A histidine on one of the target's helices, ringed by hydrogen-bonding groups from the binder, is the most distinctive residue of this site. The target is a DUF2379 domain-containing protein from Corallococcus, possibly one domain of it, and the binder is a nanobody. However plausible, the structures and binding effects described here are all computed rather than measured.

Target sequence: MVEDLEGDWHQLRTLDTRVQQGGTMALDEPLRALLRRAGPSLAMTDSEVEAGLRTPEAAMALLHEMRQRVTEGSRRLGDALHRMYRLRDQGDLDGARQQLRDVLAVEVVPYYRELAEGQLADLD

Starting nanobody: DVQLQASGGGSVQAGGSLRLSCVASQNFSFIIFMGWYRQVPGSQRERVALINFGGTSIAGSVEGRFTISRDNAKNSIYLQMNNLKPEDSAVYYCRAFTLKTYWGQGTQVTVSS

Predicted starting complex, target first:
């Protein structure tokens, strides 16, 4: 399950990188299946995903948005963890907790939220 | 599946230096962090140094002596360990944290007084 999710997110990154570098992307059944499978994991509704599947151009935009949620979420959480550990090591537990609450205030991706919540719980 | 290969451990006298390397078998579009942990027999693994694209964090016990760095082209991170002390003796593990944790095989560091 986590392995399947990581596999899909890796494919999103690979495809989006190819497209951003000027490659083309056929809106074939494997791509449609990937986008449908990954959409819920990235807090997109079925309606949003299906709207993106209407044309190749819409699918490229959807793919890029999905890739951005993957990469921005990991950056946001990693940066917050650096700040949290520094504050915790300094004895500022309230400040450390706030770093994770700031992530939760803006993060929509369920798995990044779950990880942030777990880290916040571990501070107690 | 990602594999992490850690290397560079060994024996050194106090005051010496070592450089650990960790190579990932493939590139990721996302990493929450990579980093180094260490474990002395009978204790839990402790955080030594973490790195992501936005910065680093170093455990207070090794701050000023250890540095973590990254080479994206080689899918690698490094731990430069200077002014080593006997209390730094441990098995050092690299970690990649994405949606789950990947651990490398440990590499032994032994610092003699």

Numbering is sequential along each chain and follows no antibody scheme.

The first step changes the binder's Ile32 to Asn. This CDR1 isoleucine rests against the target's Ser74, Leu77 and Tyr112. Compared with the starting design, the variant shows a large loss of predicted affinity. No reliable binding mode emerges, perhaps because an amide cannot reproduce isoleucine's close nonpolar fit.

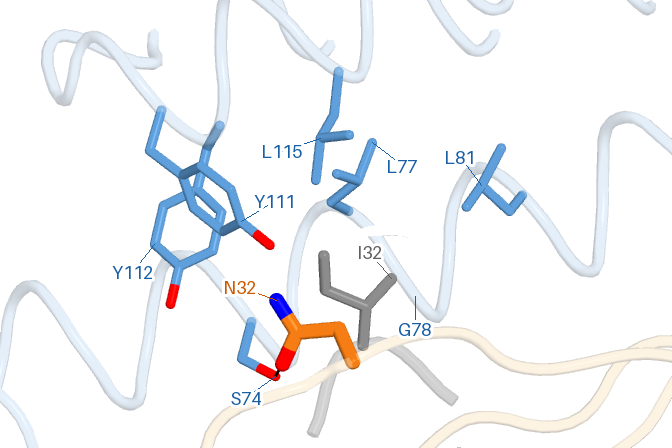
Ile32 to Asn, with the old side chain gray, the new one orange and target residues, including Ser74, Leu77 and Tyr112, blue. Dashes in these pictures mark polar contacts in a single prediction; some don't hold up in repeat predictions, and the text doesn't count them.

The next step changes the same Ile32 to Leu. With leucine in place, predicted binding is far weaker than for the starting design. The binder's placement is again uncertain. Since leucine matches isoleucine in size and hydrophobicity, the position of the branch probably matters.

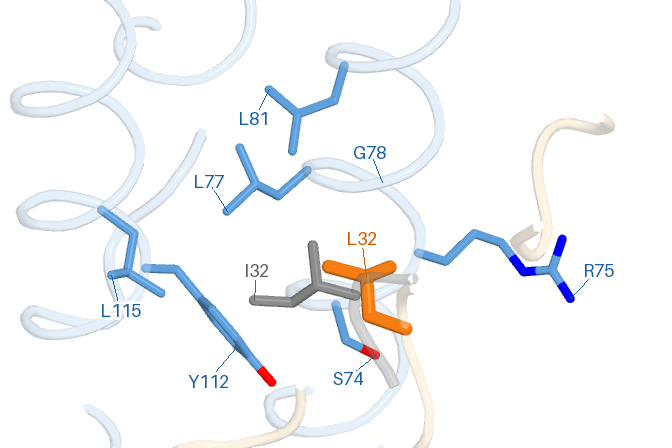
Ile32 to Leu, overlaid on the earlier pose beside the target's Ser74, Leu77 and Tyr112.

In CDR3, Tyr102 to Phe removes the hydroxyl from a residue that lies against the target's Glu6 and hydrogen-bonds to it. The variant's computed affinity comes out far behind. Phenylalanine makes no lasting contact, and although the binder's Ile31 gains a backbone hydrogen bond to the target's Ser74, its Ile32, Phe97 and Thr98 each lose an interaction. The hydroxyl may therefore help seat the wider interface.

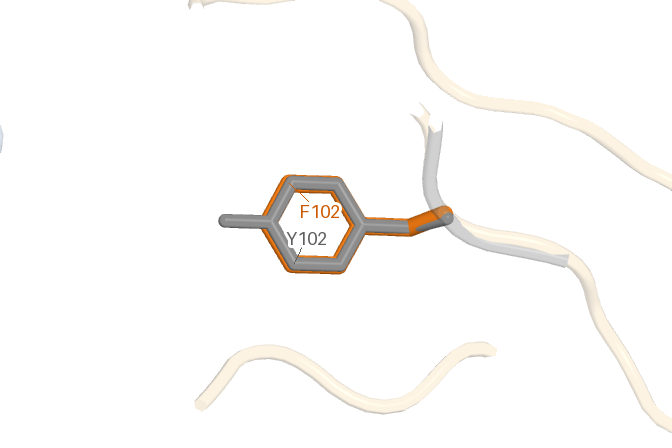
Tyr102 to Phe, with the earlier binder overlaid on the new pose and no target residue near enough to draw.

Ser57 to Arg alters a CDR2 residue that touches and hydrogen-bonds to the target's His82. The replacement is expected to weaken the complex greatly. No dependable pose is found, suggesting that arginine is too long for the space around the histidine.

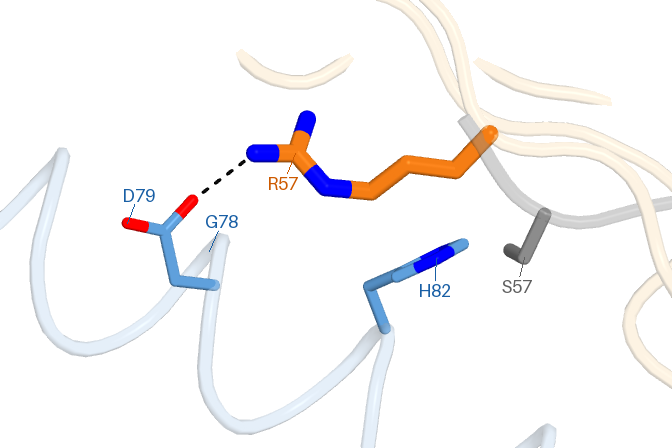
Ser57 to Arg, with the target's Gly78, Asp79 and His82.

Thr98 to Val replaces another CDR3 hydrogen-bond partner of the target's Glu6. Relative to the best design so far, modelled affinity falls sharply. The complex is poorly defined, and because valine keeps threonine's shape, the missing hydroxyl is the likely cause.

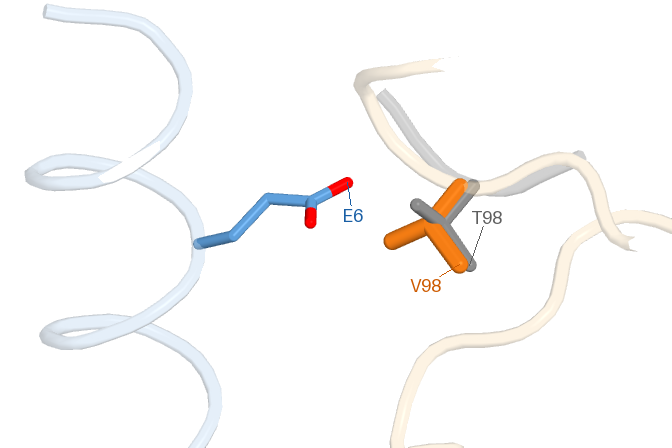
Thr98 to Val, overlaid on the earlier pose beside the target's Glu6.

Leu99 to Trp enlarges a CDR3 residue nestled among the target's Leu5, Glu6, Trp9 and Tyr111, with a backbone hydrogen bond to Glu6. With tryptophan present, predicted binding is much weaker. The binder finds no convincing position, possibly because this recess is closely matched to leucine.

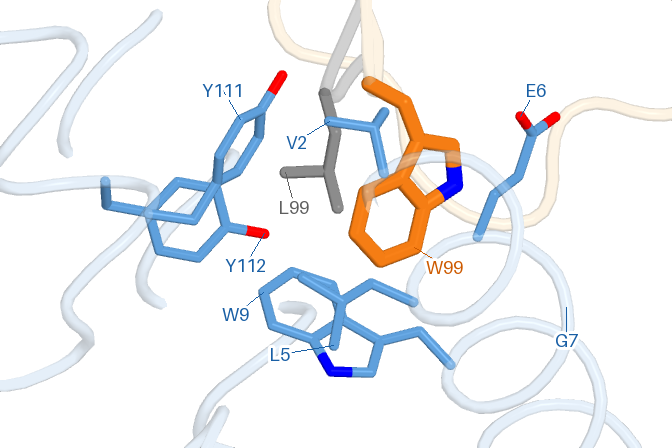
Leu99 to Trp among the target's Leu5, Glu6, Trp9 and Tyr111.

In CDR1, Ser29 to Val changes a residue lying against the target's Arg13. The variant comes out behind in predicted affinity. Valine keeps that contact and reaches the target's His10, but the binder's Leu99 loses its backbone hydrogen bond to Glu6. The added packing may shift the binder at the expense of CDR3.

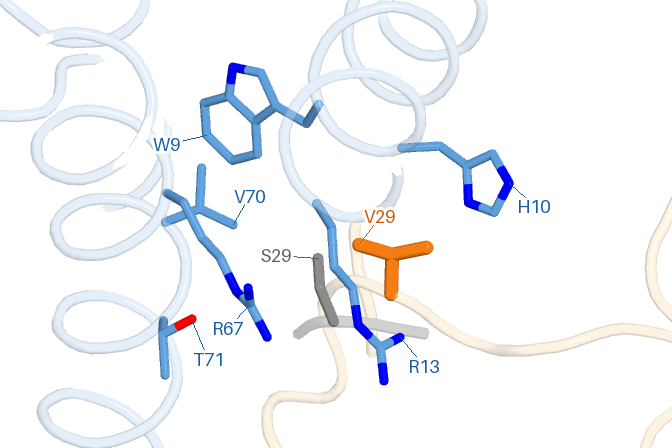
Ser29 to Val, with the target's Trp9, His10 and Arg13.

Thr98 to Asn exchanges the binder hydroxyl that bonds to the target's Glu6 for an amide. This is expected to weaken the complex severely. No clear pose results. Asparagine can also donate hydrogen bonds, so the position seems to need threonine's particular donor geometry.

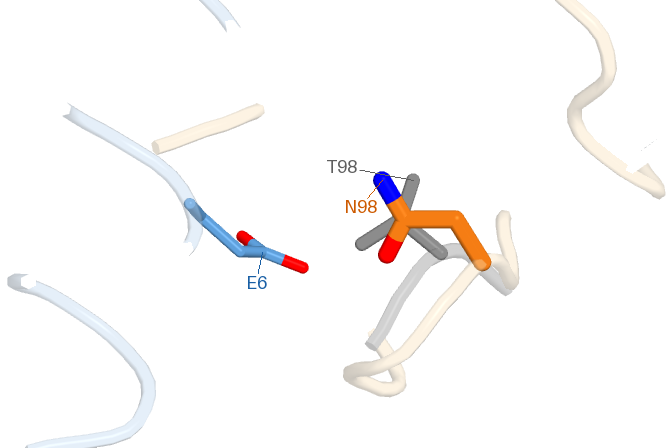
Thr98 to Asn, superimposed on the earlier pose with the target's Glu6.

Leu99 to Arg puts a positive charge where the binder meets the target's Leu5, Glu6, Trp9 and Tyr111. Against the best design so far, the variant shows a large predicted loss of affinity. The pose changes, leaving arginine only grazing the target's Glu114, Leu115, Gly118, Gln119 and Asp122. The original, largely nonpolar recess probably cannot house a long, charged chain.

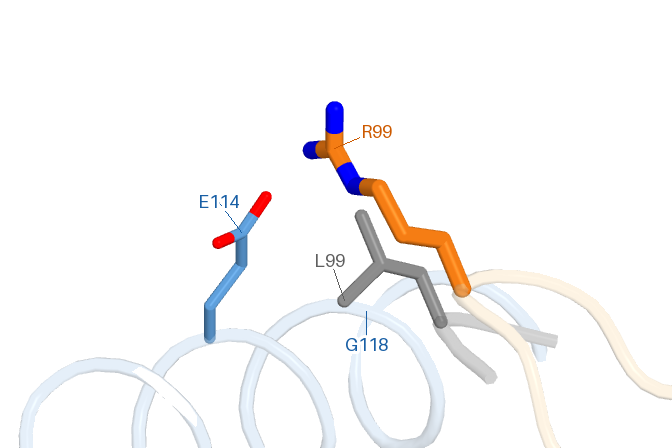
Leu99 to Arg, with the earlier binder overlaid on the new pose near the target's Glu114 and Gly118.

Ile51 to Arg changes a CDR2 residue that only brushes the target's His82. With arginine here, computed binding is far weaker. The pose is unresolved, which so faint an original contact does not explain; isoleucine may instead support the loop's own structure.

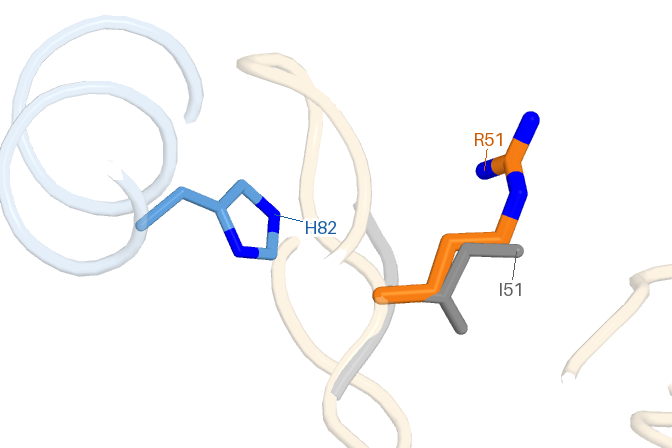
Ile51 to Arg, overlaid on the earlier pose beside the target's His82.

Phe28 to Ile alters a CDR1 position with no persistent target contact. Predicted affinity comes out about even, and the replacement is not kept. Isoleucine likewise stays off the target, while the binder's Phe30 gains contact with the target's His10 and its Ser29 loses contact with Arg13. These shifts may offset one another.

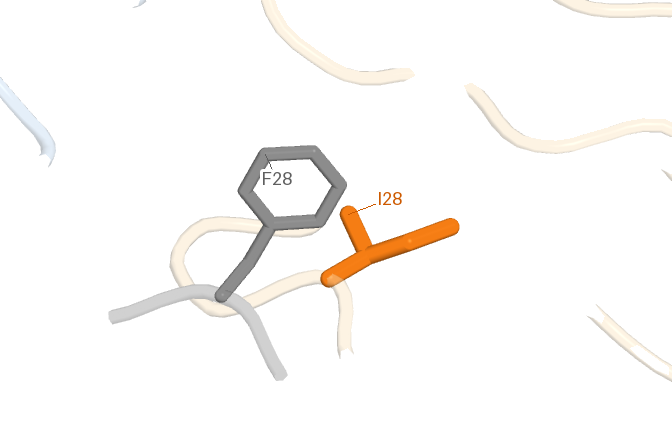
Phe28 to Ile, with no target residue near enough to draw.

Also in CDR1, Phe33 to Lys replaces a ring resting on the target's Leu81. The complex is expected to be much weaker. No trustworthy pose remains, plausibly because burying a charge against leucine is costly.

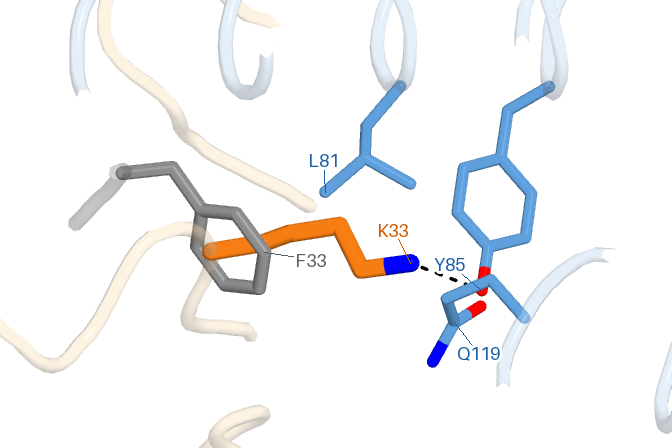
Phe33 to Lys, with the target's Leu81, Tyr85 and Gln119.

Gly55 to Asp adds a side chain where CDR2 makes a backbone hydrogen bond to the target's His82. The variant shows a steep drop in modelled affinity. Its placement is uncertain; aspartate may distort the turn or be repelled by the target's nearby Asp79.

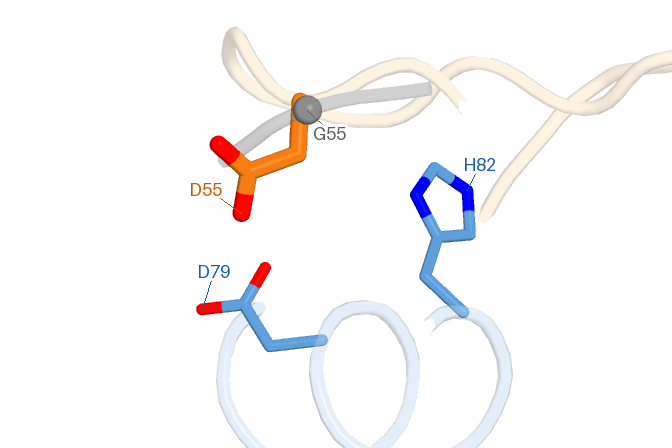
Gly55 to Asp, with the target's Asp79 and His82.

Lys100 to Gly removes a CDR3 side chain that touches the target's Val2 and forms a salt bridge with its Glu3. With glycine in place, predicted binding is weaker. Glycine merely skims the target's Tyr111, and the binder's Thr98 and Leu99 lose their hydrogen bonds to Glu6. Lysine seems both to pair charges and to steady the loop.

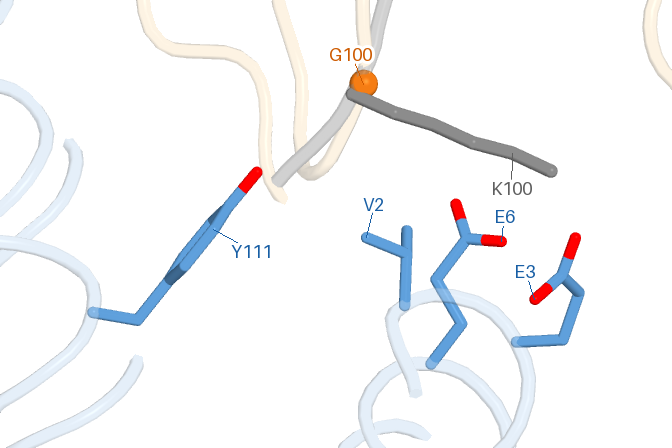
Lys100 to Gly, with the target's Val2, Glu3, Glu6 and Tyr111.

Ile32 to Gln revisits the binder's contact with the target's Ser74, Leu77 and Tyr112. Computed affinity falls far behind that of the best design so far, still the starting nanobody. As with asparagine and leucine, no reliable pose appears, reinforcing the inference that isoleucine's shape matters.

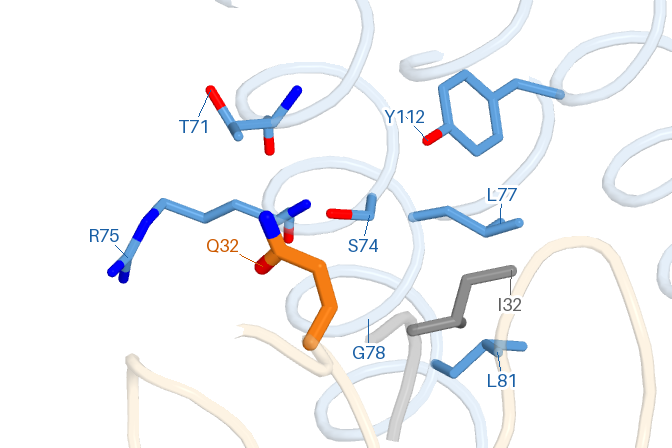
Ile32 to Gln, superimposed on the earlier pose with the target's Ser74, Leu77 and Tyr112.

Leu99 to Glu places an acid at the binder position flanked by the target's Leu5, Glu6, Trp9 and Tyr111. It is expected to weaken the complex greatly. The binder has no settled position, probably because the carboxylate would face both nonpolar neighbours and the like charge of Glu6.

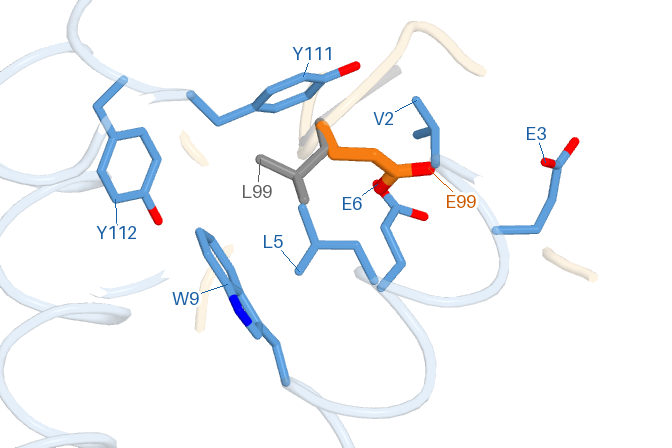
Leu99 to Glu, overlaid on the earlier pose among the target's Leu5, Glu6, Trp9 and Tyr111.

Phe33 to Leu exchanges the binder's ring on the target's Leu81 for a smaller aliphatic group. Compared with the best design so far, this variant shows a gain in predicted affinity and is carried forward. Leucine retains the Leu81 contact and also meets the target's Gly78 and His82. It stays nonpolar, unlike lysine, and apparently fits the helix surface better than the flat ring.

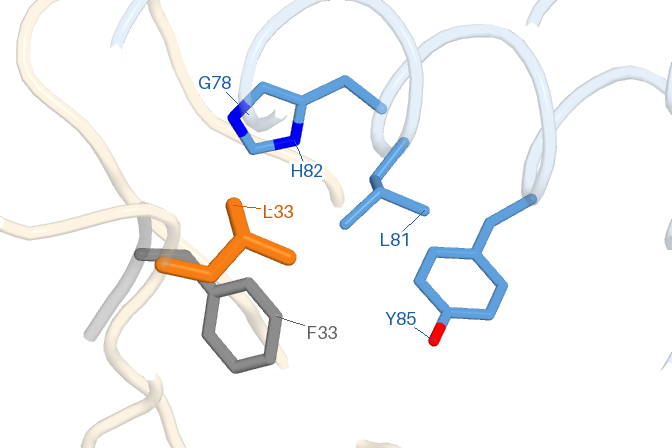
Phe33 to Leu, with the target's Gly78, Leu81, His82 and Tyr85.

On that background, Phe53 to Asn changes a CDR2 residue with no sustained target contact. With asparagine in place, predicted binding is stronger, and this replacement is also kept. The amide only just reaches the target's Arg75, so contacts do not explain the gain. A small polar group may simply suit the interface edge better.

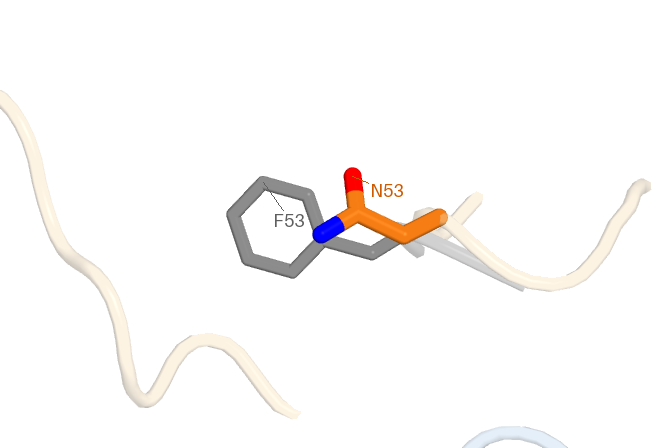
Phe53 to Asn, with no target residue within drawing range.

Leu99 to Tyr is made in this updated binder, where leucine still sits among the target's Leu5, Glu6, Trp9 and Tyr111 but now makes its backbone hydrogen bond to Tyr111. The variant's modelled affinity comes out behind. Tyrosine keeps that bond and both touches and hydrogen-bonds to Glu6, but gives up the other packing. The binder also loses the hydrogen bond from Thr98 to Glu6 and the salt bridge from Lys100 to Glu3. The new polar contact seemingly cannot repay the loss of leucine's fit.

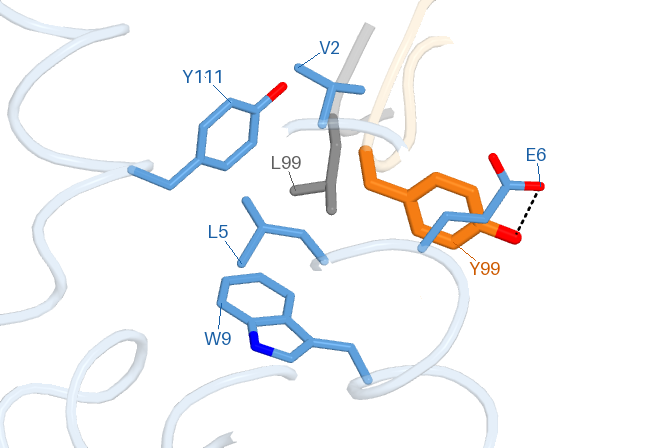
Leu99 to Tyr, with the target's Leu5, Glu6, Trp9 and Tyr111.

The best design overall carries Phe33 to Leu and Phe53 to Asn. It is predicted to bind far better than the starting nanobody, through a confidently modelled interface.

Final sequence: DVQLQASGGGSVQAGGSLRLSCVASQNFSFIILMGWYRQVPGSQRERVALINNGGTSIAGSVEGRFTISRDNAKNSIYLQMNNLKPEDSAVYYCRAFTLKTYWGQGTQVTVSS

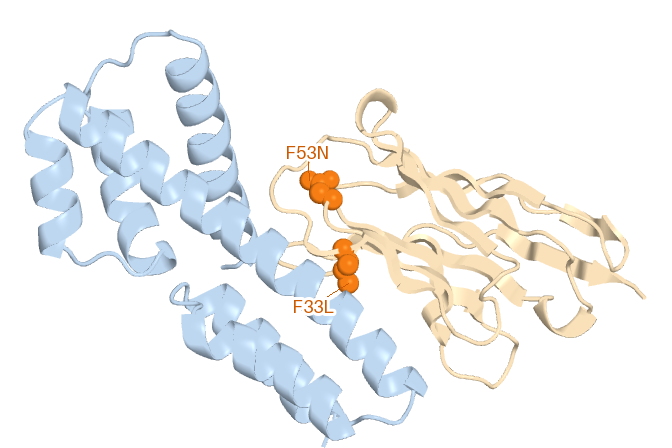
The final complex, with the target pale blue, the binder pale orange and its Leu33 and Asn53 side chains as orange spheres.

Against this target, the predictions favor closely fitted aliphatic side chains: the binder's Ile32 against the target's Ser74, Leu77 and Tyr112, its Leu33 against Gly78, Leu81 and His82, and its Leu99 among Leu5, Trp9 and Tyr111. They also favor precisely placed polar groups. The target's Glu6 takes the hydroxyls of Thr98 and Tyr102, its Glu3 pairs with Lys100, and its His82 is met by the compact set of Asn52, Gly55 and Ser57. At the binder's peripheral position 53, asparagine is preferred to phenylalanine. Its Phe30, Arg47, Leu50 and Phe97 supply further contacts, though their preferences are untested. The predictions argue against charges at binder positions 33, 51 and 99, large or charged residues at 55 and 57, valine at 29, and removal of the CDR3 hydroxyls or lysine. They also disfavor reshaping Ile32 or Leu99, even with another hydrophobic residue.